# Side-chain replacements in a minibinder against pseudoazurin

The target was bacterial pseudoazurin: MNKVVPAILLALFSIGASAAEHQIKMVNSGKDGIMAFEPAFLKVAKGDTVKFIKVDASHNSASVVVPAGAAAWKGKMDEEISIPLTQEGVYVYICDPHKTMGMAGVIQVGNATNLDAAKQESEKLSKSFVMNKDRLSKALAQVK

The starting design was a 72-residue minibinder: MKKWLAKANVDGKKGEEIIEAESTAEVFLTLAKKFDVEDDNEFKVKIYRTKEGHLVHDFTKPGVFFNIEQIQ

Predicted starting complex, target first:
Amino acid sequence: MNKVVPAILLALFSIGASAAEHQIKMVNSGKDGIMAFEPAFLKVAKGDTVKFIKVDASHNSASVVVPAGAAAWKGKMDEEISIPLTQEGVYVYICDPHKTMGMAGVIQVGNATNLDAAKQESEKLSKSFVMNKDRLSKALAQVK
Amino acid sequence: MKKWLAKANVDGKKGEEIIEAESTAEVFLTLAKKFDVEDDNEFKVKIYRTKEGHLVHDFTKPGVFFNIEQIQ
């Protein structure tokens, strides 16, 4: 006797994606070493927002590479700055006072339209790192 | 070139000197080399300013204390 189990059709309608807020933590001591943004690599959708969260004091977020048409940013010390991400591409950012400690991260928004330029500028930036020298290259390797 | 007041205590062995360097990271590595301390993930960091406005980094792990103050 075969029992017919009705398949529950779960209609996953992608009901018009609303913009999401993502968080990046600024920490003194992170999973990958001291002076870190967590996560170090974040992929988001066009139109999303990233908010930098002050977990530890004495950090900021400042962009060093943005795709064409995107606004650069420079947060004040301890500011939980929110960045609307309306331009696709690769964004590279640092903590100004901890740049040479390798306090940097990468955001990918949609398609990585400026990946070669972001890699070139990140190589230049990484030459100034005294610590965490591979952090940016490891984050950029995650860009797809 | 910036000036740093660098203090160390490694298992009771103390040091204090003024170091000329571009960054806190260079001062940290100078202390780590002098005291044969590994630059690893075990450090905790506290950051603050003195009343004079001098930026200070305290690097700690078991048996190790570095106090690095930017004085110029």
């Amino acid at each position: 006797m075969n029992k017919v189990v009705p398949a529950i059709l779960l209609a996953l309608f992608s009901i018009g994606a609303s913009a999401a807020e993502h968080q990046i933590k600024m920490v003194n001591s992170g999973k990958d070493g001291i002076m870190a943004f967590e996560p170090a690599f974040l992929k988001v959708a066009k139109g999303d927002t990233v908010k930098f969260i002050k977990v530890d004091a004495s950090h900021n977020s400042a962009s060093v590479v943005v795709p064409a048409g995107a606004a650069a940013w420079k947060g004040k010390m301890d500011e939980e700055i929110s960045i609307p991400l309306t331009q696709e591409g690769v964004y590279v950012y640092i903590c100004d006072p901890h740049k040479t400690m390798g306090m940097a991260g990468v955001i990918q928004v949609g398609n990585a339209t400026n990946l070669d330029a972001a890699k070139q500028e990140s190589e230049k930036l990484s030459k100034s790192f005294v610590m965490n020298k591979d952090r940016l290259s490891k984050a950029l390797a995650q860009v797809k | 070139m910036k000036k740093w007041l660098a203090k160390a205590n490694v298992d009771g062995k103390k040091g204090e000197e003024i170091i000329e360097a571009e960054s806190t990271a260079e001062v940290f590595l100078t202390l780590a080399k002098k005291f044969d301390v590994e630059d690893d993930n075990e450090f905790k960091v506290k950051i603050y300013r003195t009343k004079e406005g001098h930026l200070v980094h305290d690097f700690t792990k078991p048996g190790v204390f570095f106090n690095i103050e930017q004085i110029q």

The site was made of target loops. It offered hydrophobic side chains at I34, M35, P97, M101, V130 and M131, alongside polar ones such as N28, S29, S58, H98, K99 and T100. The binder approached T100, M101, V130 and M131 with its first helix and the loop just before it. Its third and fourth strands covered target I34, M35, S58 and H98, and the backbones of binder F43 and V45 hydrogen-bonded to target S29 and N28, respectively.

All the structures and binding outcomes here came from prediction, and none was measured. Each trial made one replacement in the current lead, meaning the best design up to that point, and was judged against it.

## The first helix and the binder's loops

Trial 1 made S23L in the loop leading into the helix, where the serine had rested against target T100 and hydrogen-bonded to it. Applied to the starting design, the replacement was predicted to be neutral for binding. Leucine still touched T100 but could not make the hydrogen bond. Binder A25 also lost contact with target V130 and M131, as did binder L29 with V130. The added hydrophobic surface may have roughly paid for those losses, and the starting design remained the current lead.

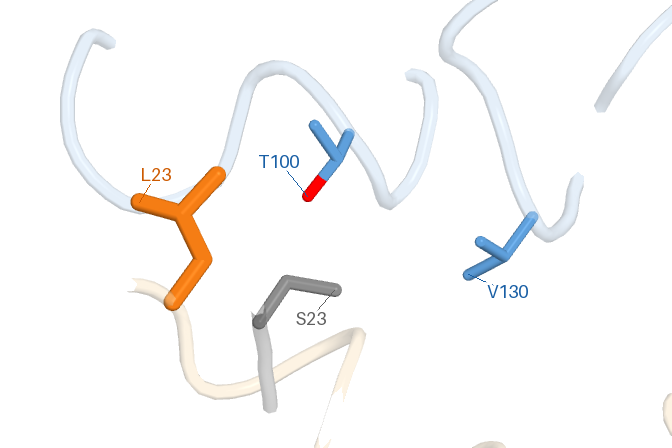
S23L beside target T100 and V130, with the old side chain in gray, the new one in orange and target residues in blue. Each close-up shows one of several predicted models, with close polar atoms joined by dashes; the discussion ignores those that don't recur across predictions.

Trial 2 tried T24V at the start of the helix, where threonine had lain against target M101. As for the consequences, modelled binding held, and the replacement was not kept. Valine only grazed target P97, H98 and M101. It is nearly the same shape as threonine, with a methyl in place of the hydroxyl, and here it seemingly sat too loosely to profit from being more hydrophobic.

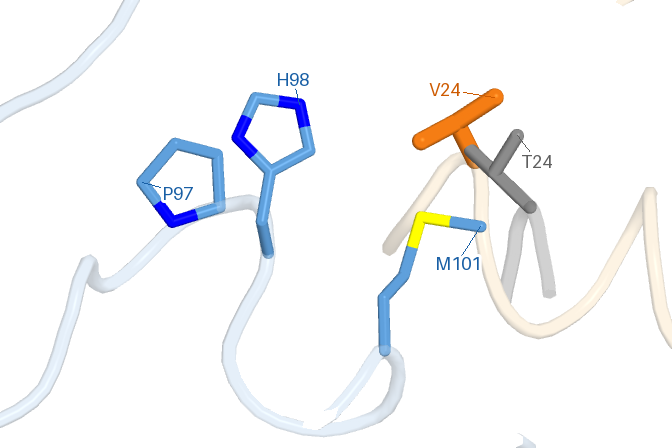
T24V with target P97, H98 and M101.

Trial 3 moved along the helix to L29D, replacing a leucine that had touched target V130. Predicted affinity afterward was essentially unchanged, and leucine stayed. Aspartate still reached V130. A charged group is normally a poor partner for valine, so the tolerance suggested that this contact was partly exposed to solvent or contributed little in the starting design.

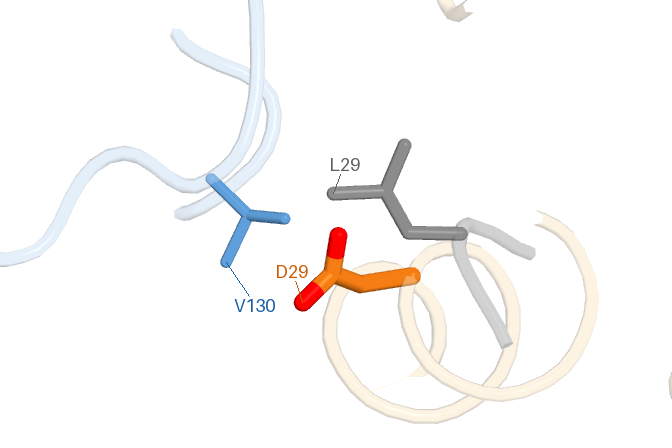
L29D next to target V130.

Trial 4 reversed a charge with K51D, at a loop lysine that had no consistent contact with the target. Computed binding was flat against the current lead, which stayed as it was. Aspartate found no regular partner either, so the position probably lay too far from the site for its charge to matter.

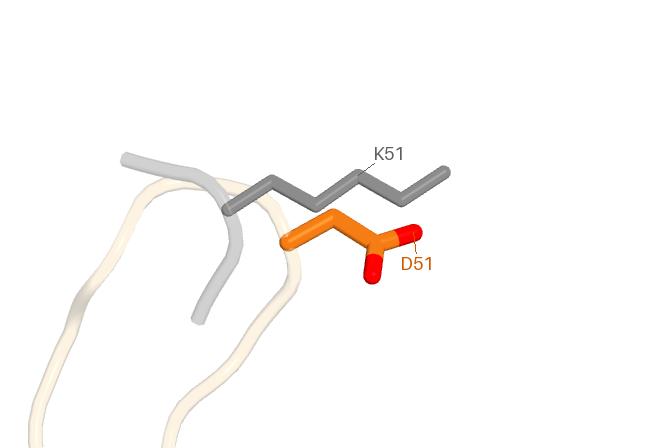
K51D in a binder loop, with no target residue close enough to be drawn.

## Strands 3 and 4 and the helix face

Trial 5 put K44P into strand 3, where lysine had only brushed target S29. In this binder, the replacement was predicted to be detrimental to binding. The variant could not be placed on the target with confidence, so there were no new contacts to read. A backbone effect seemed likely: proline lacks an amide hydrogen and fits poorly in many strands, and this one sat between binder F43 and V45, both of which had hydrogen-bonded to the target through their backbones.

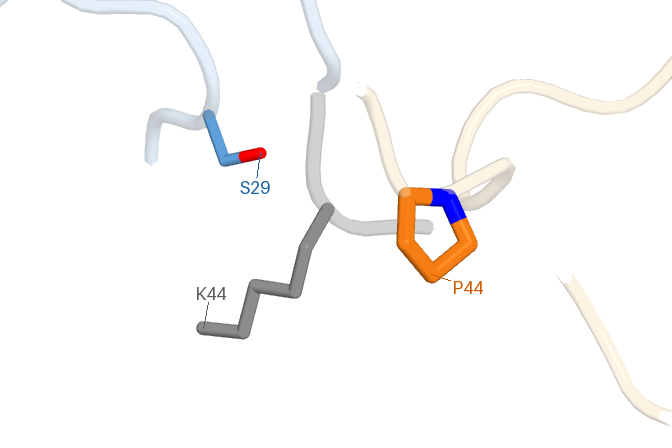
K44P near target S29.

Trial 6 tested A25F on the helix face, where alanine had nestled among target T100, M101, V130 and M131. The consequence in the model was that binding worsened. No reliable arrangement of the complex emerged. With the target already close around a single methyl group, a phenyl ring probably had nowhere to go.

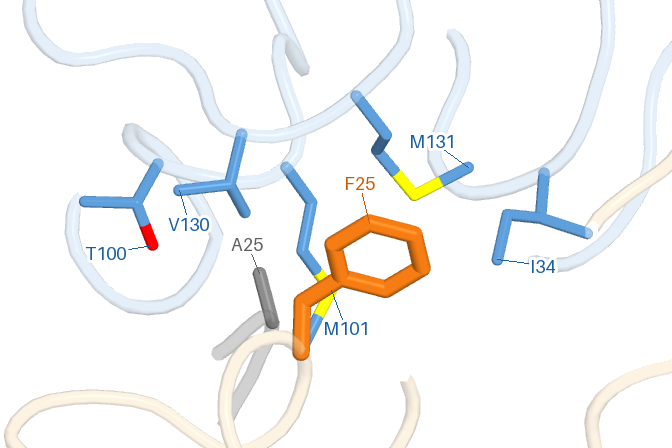
A25F among target I34, T100, M101, V130 and M131.

Trial 7 made A25G, replacing the same alanine that had touched target T100, M101, V130 and M131. Predicted affinity for the target was greatly improved, and this variant became the current lead. Glycine made only glancing contact with T100, M101 and V130, so its own contacts did not explain the gain. One plausible reading was that even a methyl group crowded this spot, and that removing it let the surrounding interface settle better. Glycine usually costs a helix some stability, which the better fit may have outweighed.

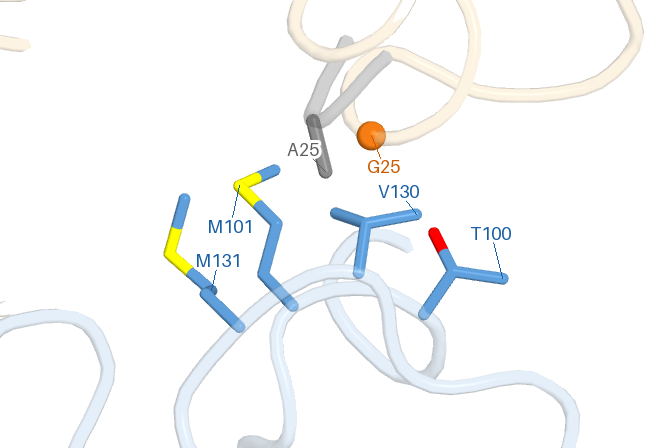
A25G with target T100, M101, V130 and M131.

Trial 8, with G25 now carried forward, introduced F59P in strand 4. In the current lead, the phenylalanine had spanned target I34, M35 and M101. Modelled binding was sharply down by comparison, and the variant had no dependable docked position. Proline removed a broad aromatic surface from a hydrophobic patch and may also have distorted the strand. This trial could not separate the two effects.

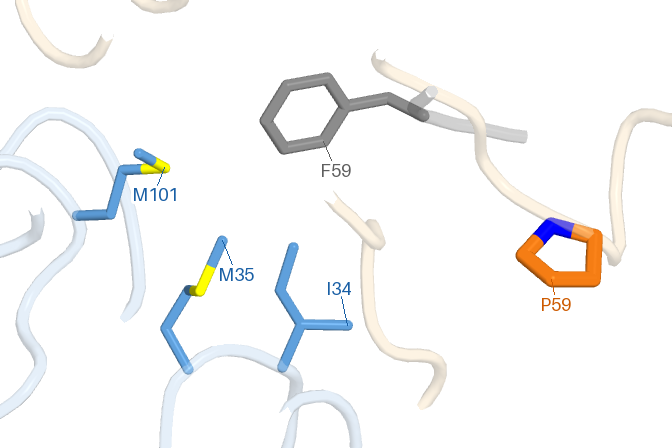
F59P laid onto the earlier design's pose, with target I34, M35 and M101.

Trial 9 made L29V at the helix leucine that had leaned on target V130. Applied to the current lead, it was predicted to harm binding. Valine kept the V130 contact, but binder T24 lost its contact with target M101. Valine is shorter, branches close to the backbone and suits helices less well than leucine, so it may have shifted how the helix sat. The aspartate tolerated in trial 3 had been tested alongside A25, and the position may have become more selective with G25.

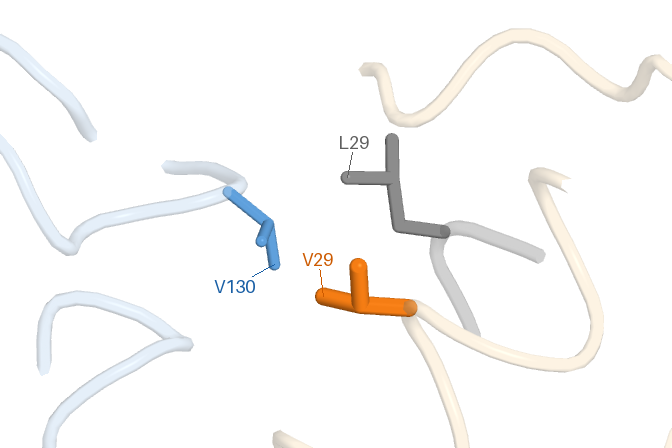
L29V beside target V130.

Trial 10 tried V45L in strand 3, where valine had fitted against target N28, I34 and M35. The computed consequence was weaker binding. Leucine retained I34 and M35 but no longer lay against N28. Both residues are hydrophobic, so shape was the likelier cause: valine's compact, beta-branched side chain favors strands and apparently matched this surface more closely.

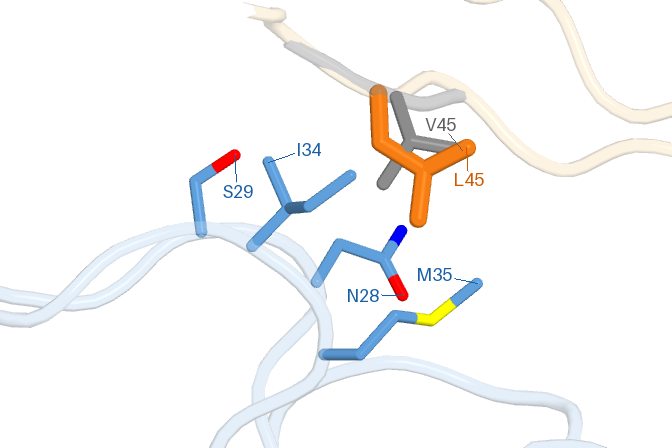
V45L with target N28, S29, I34 and M35.

## The helix against target M101, V130 and M131

Trial 11 returned to T24V, now next to G25, at a threonine that had still been touching target M101. Expected affinity after the replacement was improved, and the current lead from here carried both V24 and G25. Valine sat against M101, and binder F28 gained a contact with that same methionine. This suggested a more continuous hydrophobic surface around M101. The identical replacement had been neutral in trial 2, and the two backgrounds differed only at position 25, so the benefit appeared to depend on the glycine.

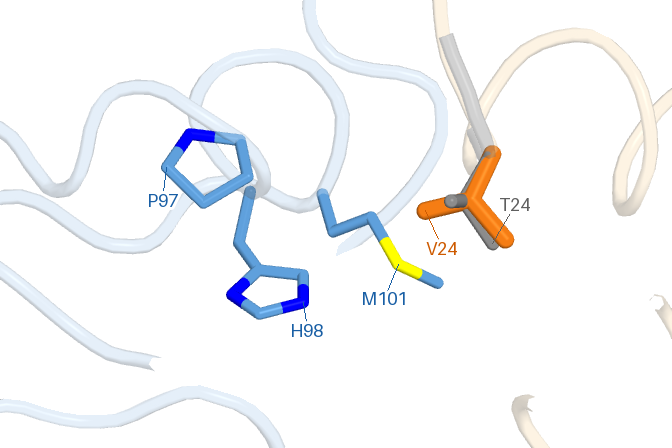
T24V shown with target P97, H98 and M101.

Trial 12 placed an aromatic ring on the helix with L29F, where leucine had again been in contact with target V130. Predicted binding was down relative to the current lead. Phenylalanine also reached V130, so the contacts gave no clear explanation. Taken with L29V, the result suggested that leucine's size and shape suited the G25 designs better than either a smaller or a bulkier hydrophobic residue.

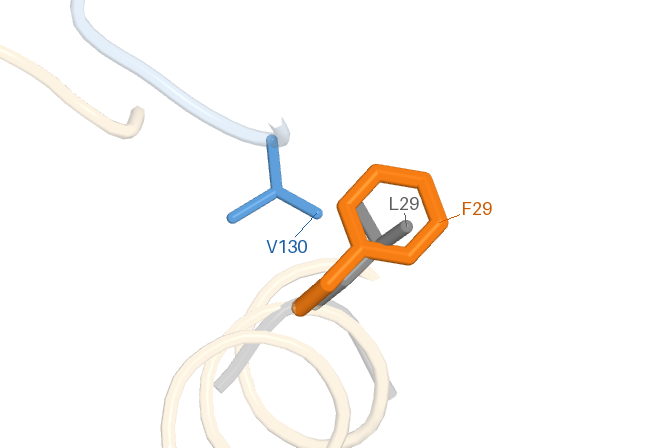
L29F next to target V130.

Trial 13 made G25S, at the glycine that had skimmed target T100, M101 and V130. In this binder, the replacement was predicted to be strongly detrimental to binding. Serine pressed against T100 and formed a hydrogen bond to it, a useful reminder that an added hydrogen bond need not improve an interface. Alanine, phenylalanine and serine all fitted the same inference, that any side chain here got in the way of the helix's approach.

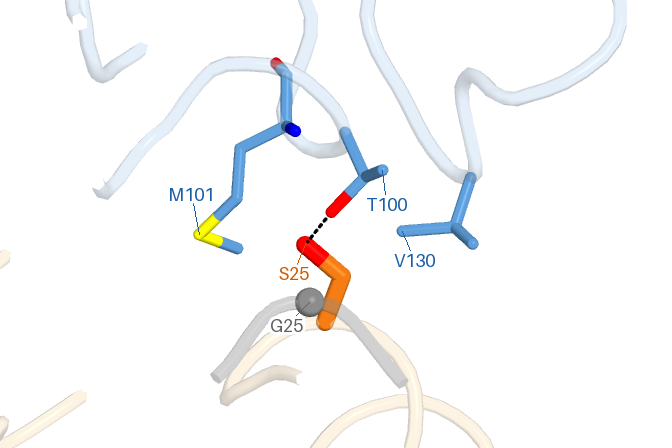
G25S with target T100, M101 and V130.

Trial 14 tested F28M, replacing a helix phenylalanine that had bridged target M101 and M131. The consequence was a large drop in modelled binding. Methionine reached only M131, and the changes extended to the strands, where binder V45 lost target N28 and binder F59 lost target M35. The rigid ring probably helped seat the helix and sheet together on the target, which a slimmer, flexible side chain could not do.

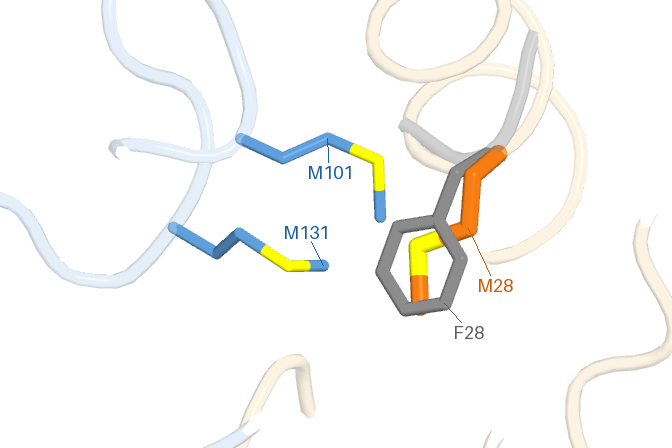
F28M beside target M101 and M131.

## Strand 3 and the loop before the helix

Trial 15 introduced I47R in strand 3, where isoleucine had touched target N28, M35 and S58. Computed affinity afterward was greatly reduced, and the prediction gave no trustworthy placement of the binder. Although N28 and S58 are polar, a long, charged arginine was probably hard to accommodate there and a poor substitute for isoleucine against M35.

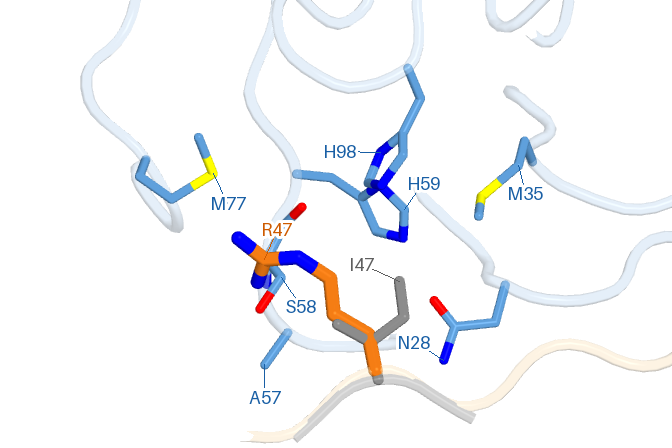
I47R laid onto the earlier design's pose, with target residues including N28, M35, S58 and H98.

Trial 16 revisited S23L, now with V24 and G25 in place. The serine had been hydrogen-bonded to target T100. Predicted binding was far up against the current lead, and this variant took its place. Leucine gave up the hydrogen bond and settled against target P97 and K99, whereas in trial 1 it had stayed on T100. The proline ring and the hydrocarbon stretch of a lysine can both partner a leucine. The two helix replacements had presumably brought that surface within reach, although the trials did not show whether both were needed.

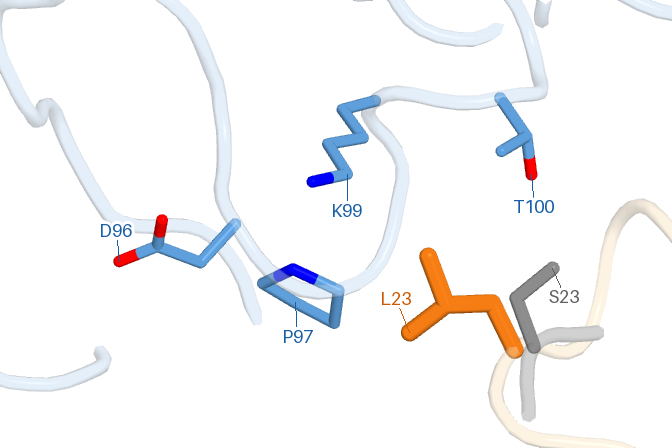
S23L with target D96, P97, K99 and T100.

Trial 17 made I47W in the design carrying L23, V24 and G25, where isoleucine had still been resting on target N28, M35 and S58. Applied to this binder, it was predicted to be very damaging to binding. The complex could not be modelled with any certainty. Tryptophan is largely hydrophobic and uncharged, yet it fared much as arginine had, pointing to excess size or the loss of beta-branching as a shared problem.

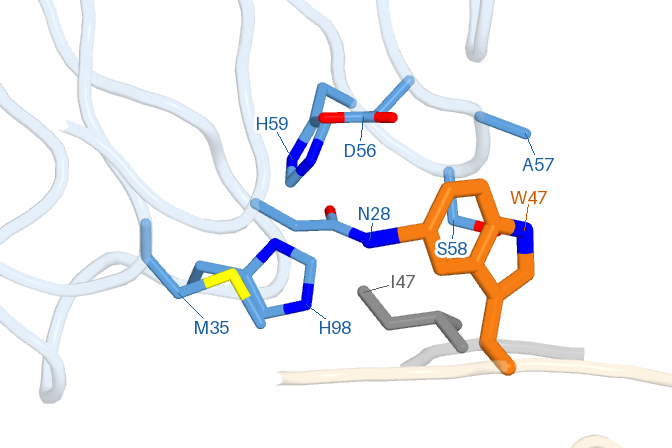
I47W laid onto the earlier design's pose, with target residues including N28, M35, S58 and H98.

## The whole interface

The best design overall was the one from trial 16, carrying S23L, T24V and A25G. It was predicted to bind far better than the starting design, and its interface was modelled with confidence.

Its sequence was: MKKWLAKANVDGKKGEEIIEAELVGEVFLTLAKKFDVEDDNEFKVKIYRTKEGHLVHDFTKPGVFFNIEQIQ

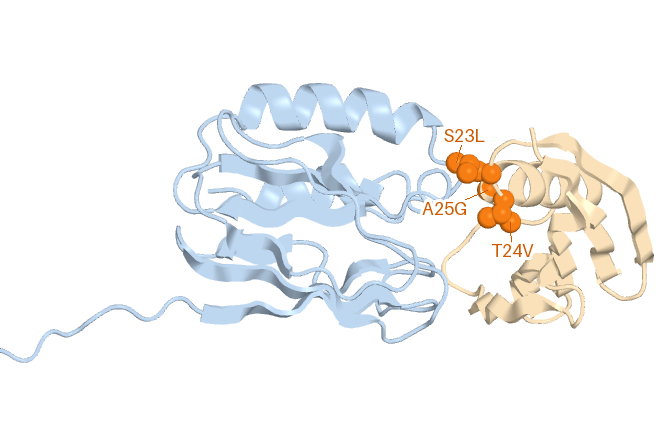
The final complex, with the target in pale blue, the binder in pale orange and the side chains that differ from the start as orange spheres.

For this target, the predictions favored a mostly hydrophobic binder face with closely matched side-chain sizes. On the strands, that meant compact, beta-branched V45 and I47 over the target's N28, I34, M35 and S58 region, and F59 across target I34, M35 and M101. Binder H57 supplied a hydrogen bond to target H98, though it was never varied. On the helix, they favored aromatic F28 between target M101 and M131, leucine at 29 against target V130, and glycine at 25. Valine at 24 helped once that glycine was present, although it was not among the final design's firm contacts. Leucine at 23, reaching target P97 and K99, helped once both were in place.

The predictions argued against side chains at binder position 25, large residues at 47, and proline at strand positions 44 and 59. Even conservative-looking replacements at 28, 29 and 45 lowered expected binding in the G25 designs, while reversing the charge at position 51 made little difference. They also favored retesting a neutral replacement after a neighbor had changed, since the value of positions 23 and 24 depended on the residues that followed them.